A binder for this site had to match a helical surface on which oily and charged groups lie side by side. Covering the nonpolar side chains meant approaching their charged neighbors, which need polar partners if they are to give up water. The target was an antibiotic biosynthesis monooxygenase from Burkholderiaceae, and the binder was a 94-residue miniprotein. All structures and effects on binding described here were computed, and none was measured.

Target sequence: MHAVIVTFEVLPEKVDLFRDAILANAAISLETEPGCVTFDVLKSPTAPQFMLYEIYRNADAFQLHLGMSHFHDFDRISTDWVVSKKVEEFGRINNVT

Starting binder sequence: SIEHQAEQLAEALAGNEDAIGSAAILFIALMSRGRREGMSPDEVLELLPPRTRRVVERFLEENPEAREAFERGRQRELYELFREWLREYMRRRQ

Here is the predicted structure of the unmutated complex.
């Protein structure tokens, strides 16, 4: 399994818009991408920050995600809402049954 | 607010073909937010400016399966239907 942690800091006035757009992207990813196993959207309770916890079957499945229309559409509309974005990739090393 | 989300969709639909993808994601964001708040599709459409509401109404008329996709929470199906329909709709308007 290939894990991706994405952290966003967004403009405070755009938090509502960002939340609804990223939830749409997450739902579409889970519904259409067989290689997308998990797509959790987390929000800081106090700051205009989001964290995505994404699990893909492998790194190639993540590369396929980056080429999907729903990802590009989300990325395009959210560009002006985002102050910073950090992407970190990990291999899962524990056994999950 | 959901009203703010409706305004964003209206702005995207006022754009050209370059905004099709943005409008598609904003449409799903709006409809999914409305569904989470317990609204029917028609109640969500009432938040849209009249010109934008007519565009979405045309989509629902030409794609009857879209109402069921909304009600069942099939966001991928709704996204794909709207994105493809909007591309053709804007092409016809040229």
């Amino acid at each position: 399994m290939h894990a991706v942690i994405v952290t966003f800091e967004v403009l405070p006035e755009k938090v509502d818009l960002f939340r609804d757009a990223i939830l749409a992207n997450a739902a579409i990813s889970l519904e259409t991408e067989p290689g997308c196993v998990t797509f959790d959207v987390l929000k800081s309770p106090t700051a205009p920050q989001f964290m995505l916890y994404e699990i893909y079957r492998n790194a190639d499945a993540f590369q396929l995600h980056l080429g999907m229309s729903h990802f590009h559409d989300f990325d395009r509309i959210s560009t002006d809402w985002v102050v910073s974005k950090k992407v970190e990739e990990f291999g899962r090393i524990n056994n999950v049954t | 607010s959901i009203e703010h989300q409706a305004e964003q969709l209206a702005e995207a639909l006022a754009g050209n073909e370059d905004a099709i993808g943005s409008a598609a994601i904003l449409f799903i964001a709006l409809m999914s937010r409305g569904r989470r708040e317990g609204m029917s599709p028609d109640e969500v459409l009432e938040l849209l400016p009249p010109r934008t509401r007519r565009v979405v109404e045309r989509f629902l008329e030409e794609n009857p399966e879209a109402r069921e996709a909304f009600e069942r929470g099939r966001q991928r199906e709704l996204y794909e239907l709207f994105r493809e329909w909007l591309r053709e709709y804007m092409r016809r308007r040229q």

In the starting model, binder helix 1 lay against target L17. Helix 2 ran from target D20 past A24 to F74 and I77, while helix 6 met target I28, E31, H70 and D73. Each mutant was built from, and compared with, the best design so far, called the working design.

The first mutant, R33Y, replaced a binder arginine that formed a salt bridge with target D20 but also sat near the like charge of target R19. Placed in the working design, it shifted predicted binding sharply for the worse, and no reliable bound structure emerged. Tyrosine cannot supply a positive charge, so the pairing with D20 probably mattered more than any relief from repulsion.

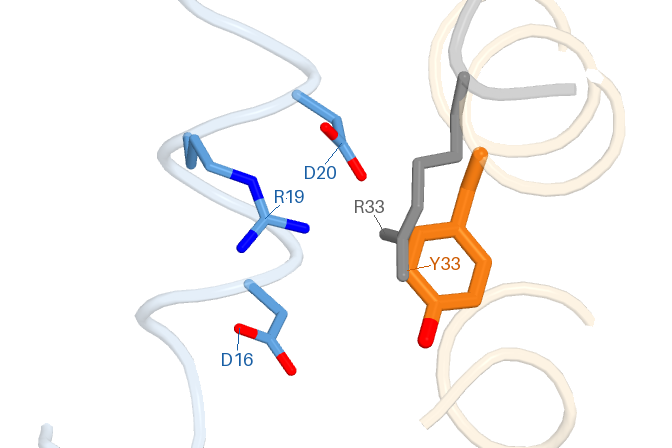
R33Y is shown near target D16, R19 and D20, with the old side chain in gray, the new one in orange and target residues in blue. These views use one predicted model apiece and draw its polar contacts as dashes; a bond that most other predictions lack is treated as absent in the text.

In S1T/I28K/Y79W, binder S1 had made a backbone hydrogen bond to target D16, and binder I28 had rested against target A24. Binder Y79 had touched target I28, S69 and H70, hydrogen bonding to D73 and the H70 backbone. Carrying these changes, the binder was predicted to bind far worse than the working design. Its placement was too uncertain to read contacts from. A charge at a nonpolar contact and the loss of the tyrosine hydroxyl were both plausible causes.

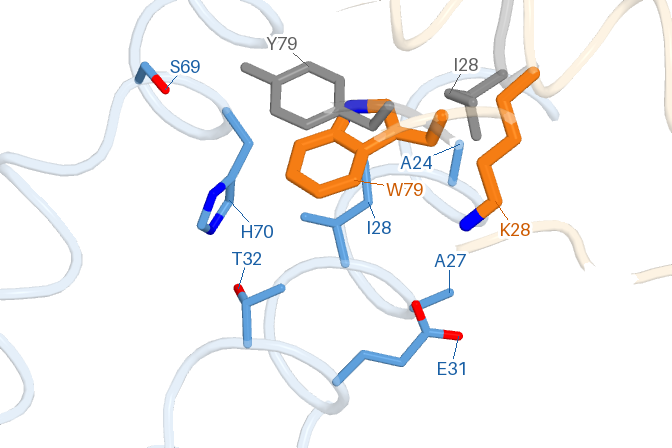
Y79W and I28K are shown with target A24, I28, S69 and H70.

A24G/I25L/Q75M altered binder A24, which grazed target D73, and binder I25, which lay against target H70, D73 and F74. It also replaced binder Q75, which touched target A27 and made a backbone hydrogen bond to E31. Were the binder to take on all three, the expected result would be a large loss of binding. The complex could not be modelled with confidence. Glycine may have loosened the helix, or either larger replacement may have fitted poorly, but the effects were inseparable.

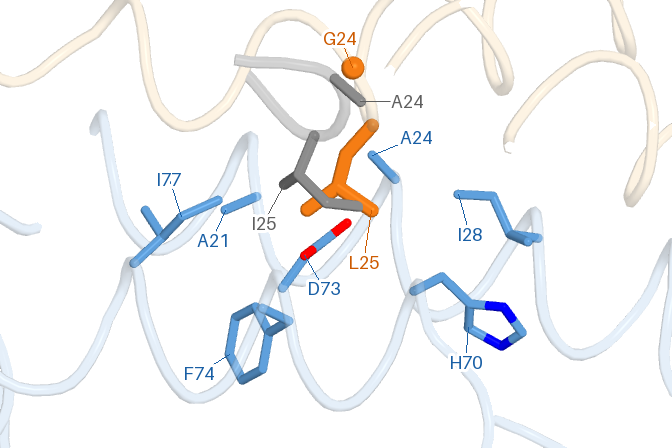
I25L and A24G are shown with target H70, D73, F74 and I77.

I28W/E77N/E80T combined a change at the binder's contact with target A24 with changes to two binder glutamates that only brushed target E31 and T32. The set left predicted binding about where it was, and was not kept. Binder W28 reached target A24, A27 and I28, while N77 and T80 found no lasting partners. Binder Q75 lost its hold on target A27 and E31, so gains and losses may have cancelled.

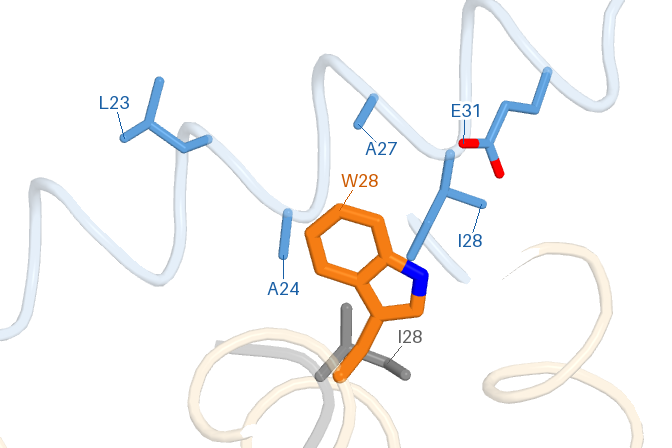
I28W is shown with target A24, A27 and I28.

Q75H changed only the binder glutamine beside target A27 and E31. Carrying it, the binder was predicted to bind better, and this mutant became the working design. H75 preserved the A27 contact and the backbone hydrogen bond, and it also settled against E31 and made a further hydrogen bond to it. An imidazole offers both a flat surface and a hydrogen bond donor, which probably suited an alanine next to a glutamate.

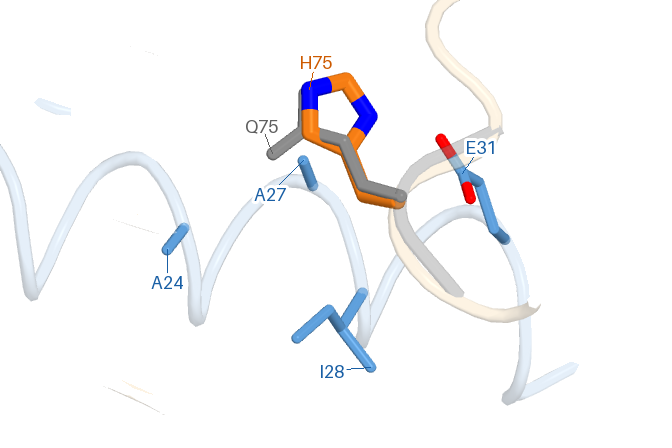
Q75H is shown with target A27 and E31.

L26Q replaced a binder leucine that leaned on target I77. In the model, the result was a loss of binding. Q26 still touched I77, so the difference probably lay in the character of the contact: an amide gains little by trading water for a hydrocarbon neighbor.

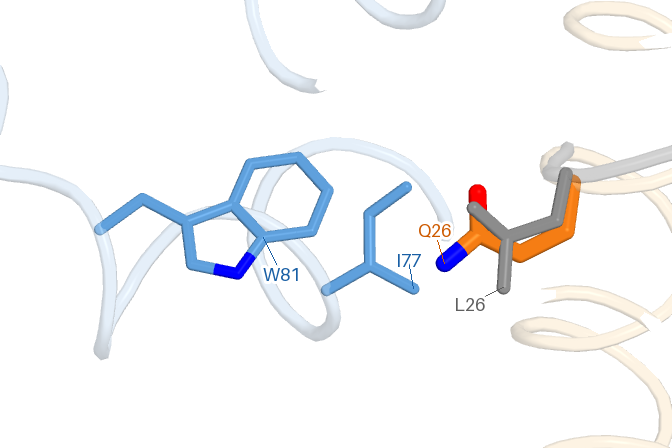
L26Q is shown with target I77 and W81.

A24L enlarged a binder alanine that had no persistent contact with the target in the working design. The change shifted predicted binding very unfavorably. L24 made only glancing contact with target D73, which did not explain so large an effect. The leucine may have crowded the binder's own helices.

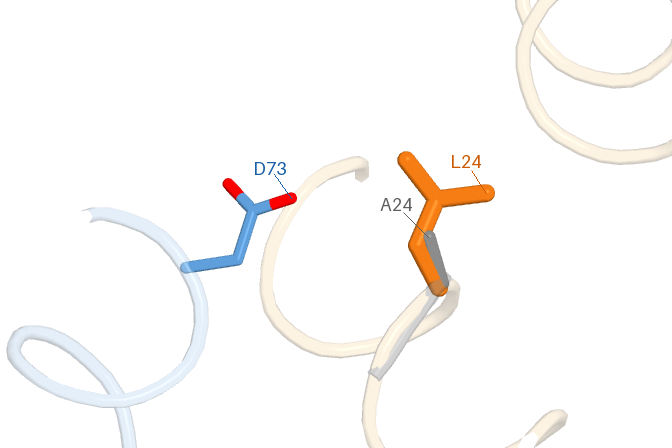
A24L is shown with target D73.

Q5L removed a binder glutamine that touched target L17 and hydrogen bonded to D20. The mutant was predicted to bind like the working design and was set aside. L5 lay against both target residues without the hydrogen bond, suggesting an even exchange of polar for nonpolar contact.

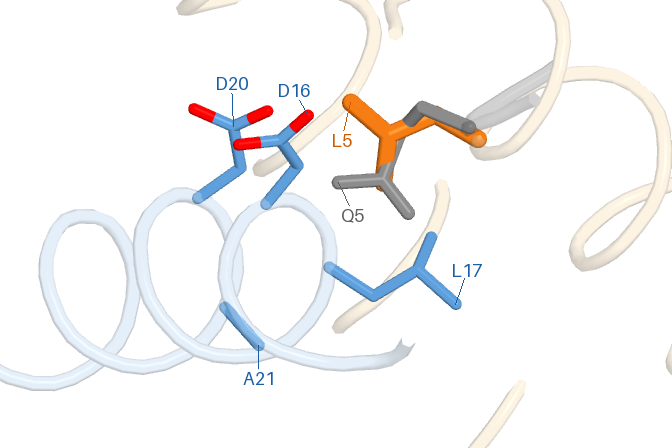
Q5L is shown with target L17 and D20.

L26P returned to the binder leucine next to target I77. The computed result was essentially no change in binding, and leucine was retained. P26 kept the I77 contact, although binder I25 lost touch with target H70. Proline often disrupts helices, so this tolerance was unexpected. Together with L26Q, it suggested that nonpolar character mattered more here than length.

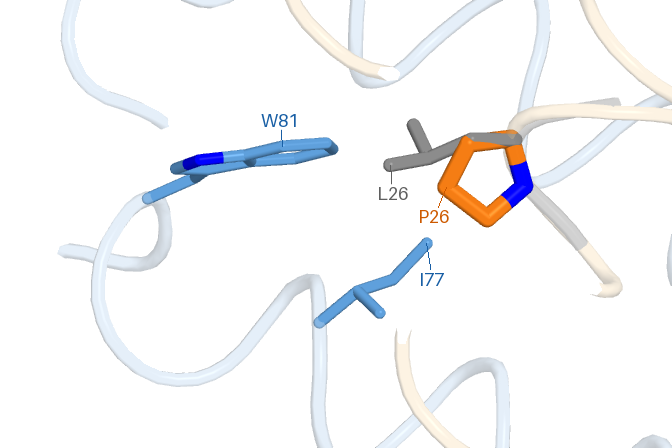
L26P is shown with target I77 and W81.

I25V/L26P/R76K joined that proline to two other changes. Binder I25 had been touching target A21, H70, D73 and F74, and binder R76 had met target E31 and T32, with a backbone hydrogen bond to E31. The combination shifted predicted binding unfavorably. K76 kept the arginine's contacts and P26 still met target I77, but V25 reached only D73 and I77. Binder Y79 also lost its hydrogen bond to the target H70 backbone. The shorter valine was a reasonable suspect, though it was not tested alone.

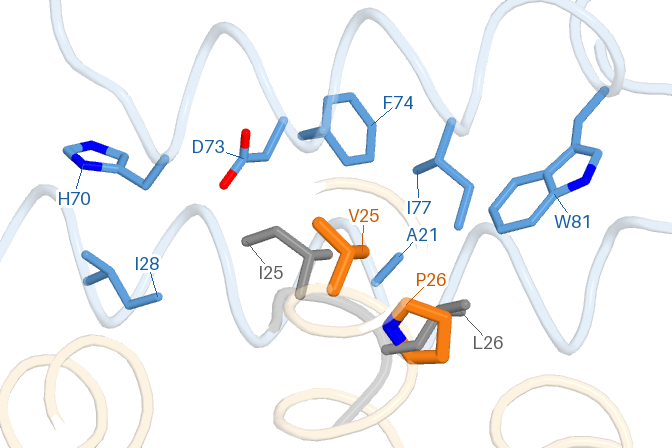
I25V and L26P are shown with target A21, H70, D73, F74 and I77.

D18E/S22D/R83Y changed three polar binder residues. D18 had made a backbone hydrogen bond to target R76, S22 had touched target I77, and R83 had formed a salt bridge with target D73. This mutant was predicted to bind far worse, and it yielded no trustworthy complex. Removing the positive partner of D73 while adding an acid nearby may have been costly, but no single change could be blamed.

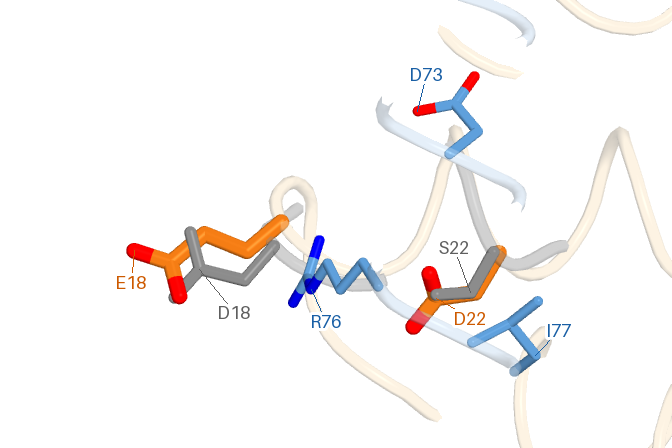
S22D and D18E are shown with target D73, R76 and I77.

Y79F deleted the hydroxyl of the binder tyrosine that lay against target I28 and H70 and hydrogen bonded to D73 and the H70 backbone. The expected result was a large loss of binding, with no dependable docked structure. Because the ring remained, the hydroxyl's hydrogen bonds were the likely missing element. That reading also fitted the earlier mutant containing Y79W.

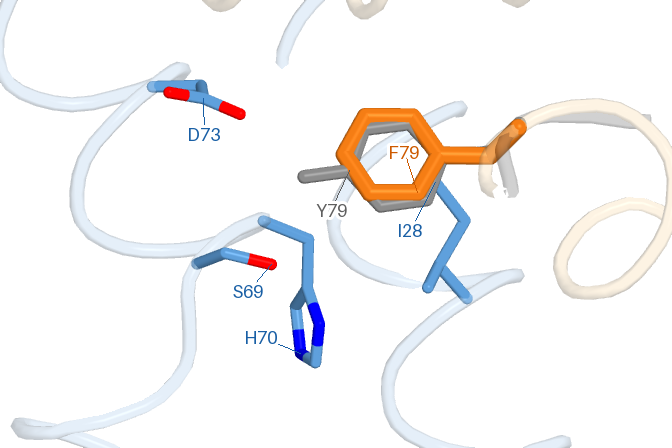
Y79F is shown with target I28, S69, H70 and D73.

I25M exchanged the binder's branched side chain among target A21, H70, D73 and F74 for an unbranched one. It shifted predicted binding favorably and entered the working design. M25 gave up A21 but added target I77, while binder L26 reached target W81 and binder A29 reached target A21. Methionine is long and flexible, and it probably followed this uneven surface more closely than isoleucine could.

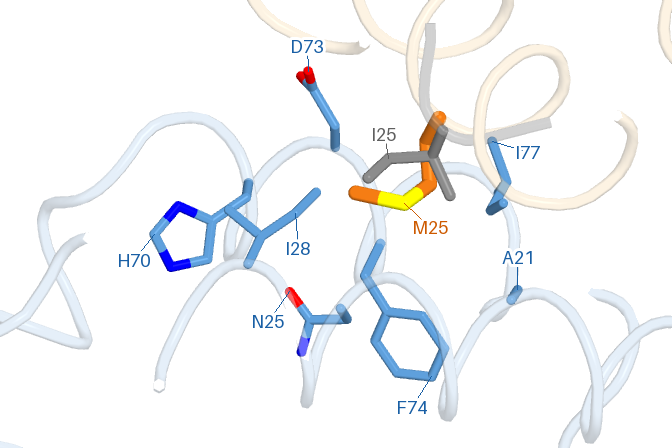
I25M is shown with target A21, H70, D73, F74 and I77.

In H4E/Q5L/I28V, binder H4 had touched target L17, and binder Q5 had touched and hydrogen bonded to both L17 and D20. Binder I28 had met target A24 and I28. Carrying these changes, the binder was predicted to bind better, and all three were carried forward. E4 stayed on L17, L5 covered L17 and D20, and V28 touched only A24. Binder M25 now reached target N25 and I28, perhaps using room left by the smaller valine, and binder Y79 gained a hydrogen bond to the target S69 backbone. Q5L alone had been neutral earlier, but the gain could not be assigned to any one change.

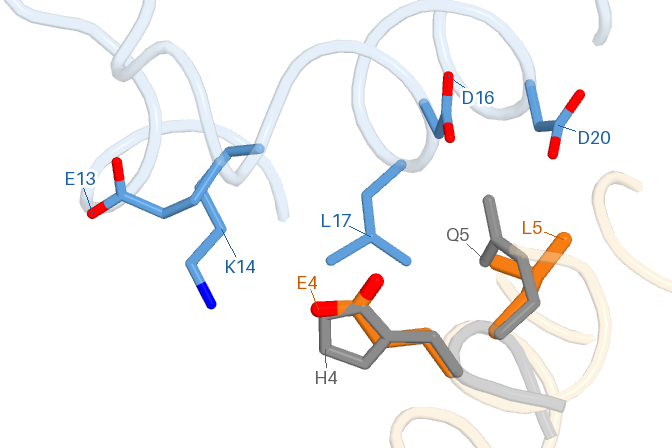
Q5L and H4E are shown with target K14, L17 and D20.

S22F replaced a binder serine that lightly touched target D73, R76 and I77. The modelled result was a large loss of binding. F22 lay against R76 and I77, while binder M25 lost target N25. These contacts did not account for the size of the loss, although a bulky, rigid ring may have disturbed the seating of helix 2.

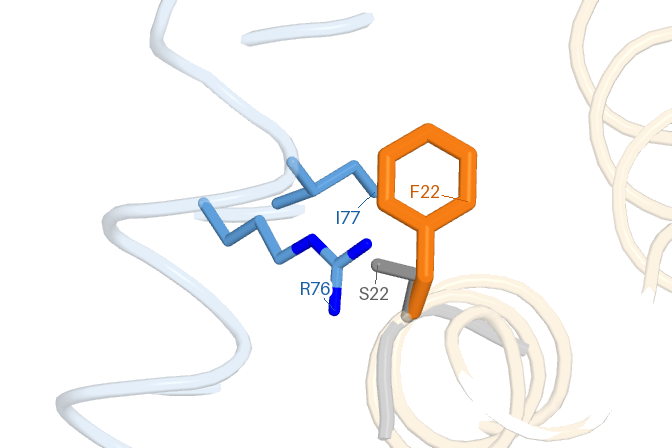
S22F is shown with target R76 and I77.

L5R put a charge in place of the binder leucine covering target L17 and D20. It shifted predicted binding strongly for the worse. Yet R5 kept both contacts, formed a salt bridge with D20 and hydrogen bonded to the target D16 backbone. Elsewhere, binder M25 lost target N25 and binder Y79 lost a hydrogen bond to target S69. Since binder R33 and R36 already paired with D20, another arginine may have crowded positive charge there and displaced the binder.

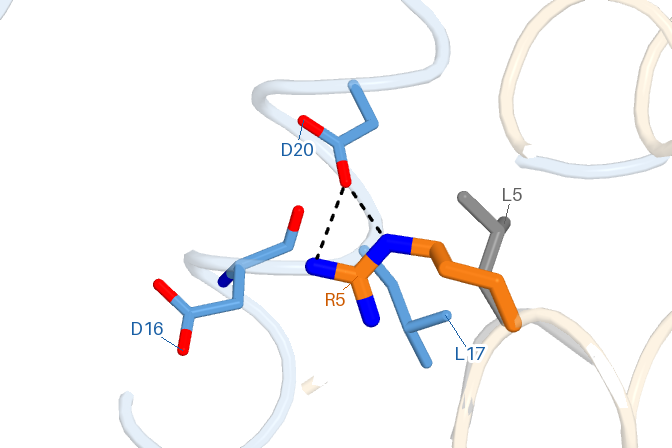
L5R is shown with target D16, L17 and D20.

S22E revisited the binder serine at the edge of target D73, R76 and I77. The mutant was predicted to bind about as well as the working design, so serine stayed. E22 touched R76 and I77 and formed a salt bridge with R76. Its flexible chain apparently fitted more easily than phenylalanine, but the ion pair may only have repaid the cost of shedding water.

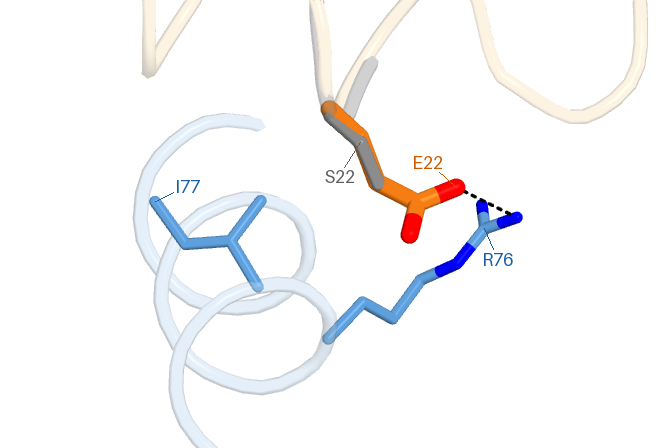
S22E is shown with target R76 and I77.

E4Q neutralized the binder glutamate resting on target L17. The predicted result was no appreciable change in binding, and glutamate was retained. Q4 made the same contact, suggesting that the charge at this position contributed little.

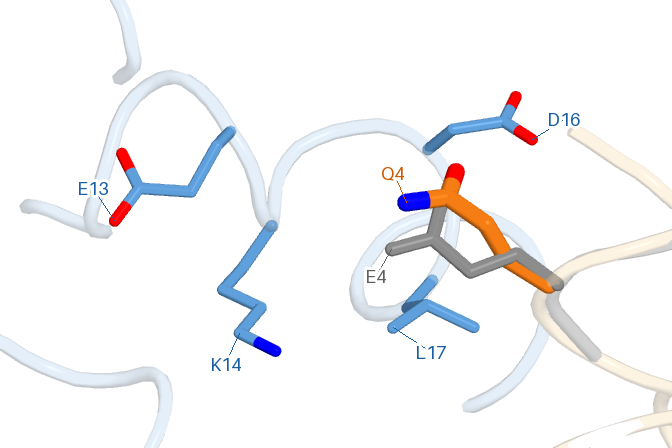
E4Q is shown with target K14 and L17.

The best design overall was therefore H4E/Q5L/I25M/I28V/Q75H. It was predicted to bind far better than the starting binder, and its interface was modelled with confidence.

Final binder sequence: SIEELAEQLAEALAGNEDAIGSAAMLFVALMSRGRREGMSPDEVLELLPPRTRRVVERFLEENPEAREAFERGRHRELYELFREWLREYMRRRQ

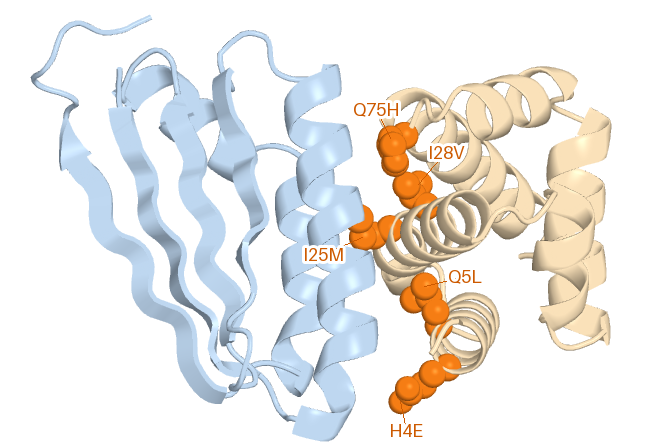
The final complex is shown with the target in pale blue, the binder in pale orange and the side chains that differ from the start as orange spheres.

For this target, the predictions favored a nonpolar center held between specific polar contacts. At the center, they preferred a flexible methionine at binder position 25, reaching target I28, H70, F74 and I77, with a nonpolar residue at position 26 against I77. Around it, they favored binder Y79 with its hydroxyl near target S69, H70 and D73, binder H75 against target A27 and E31, and binder R33 paired with target D20. The salt bridges from binder R36 to target D20 and from binder R83 to target D73 persisted, although neither was tested alone. Binder E4 and L5 covered target L17, where glutamine appeared acceptable at either position, and binder V28 sufficed against target A24.

The predictions argued against removing the hydroxyl at binder position 79 or the charge at 33. They also disfavored arginine at 5, phenylalanine at 22, leucine at 24 and glutamine at 26. New salt bridges brought no computed benefit in themselves, and the designs that fared best kept the existing partners of the target's acids while fitting the surface between them more closely.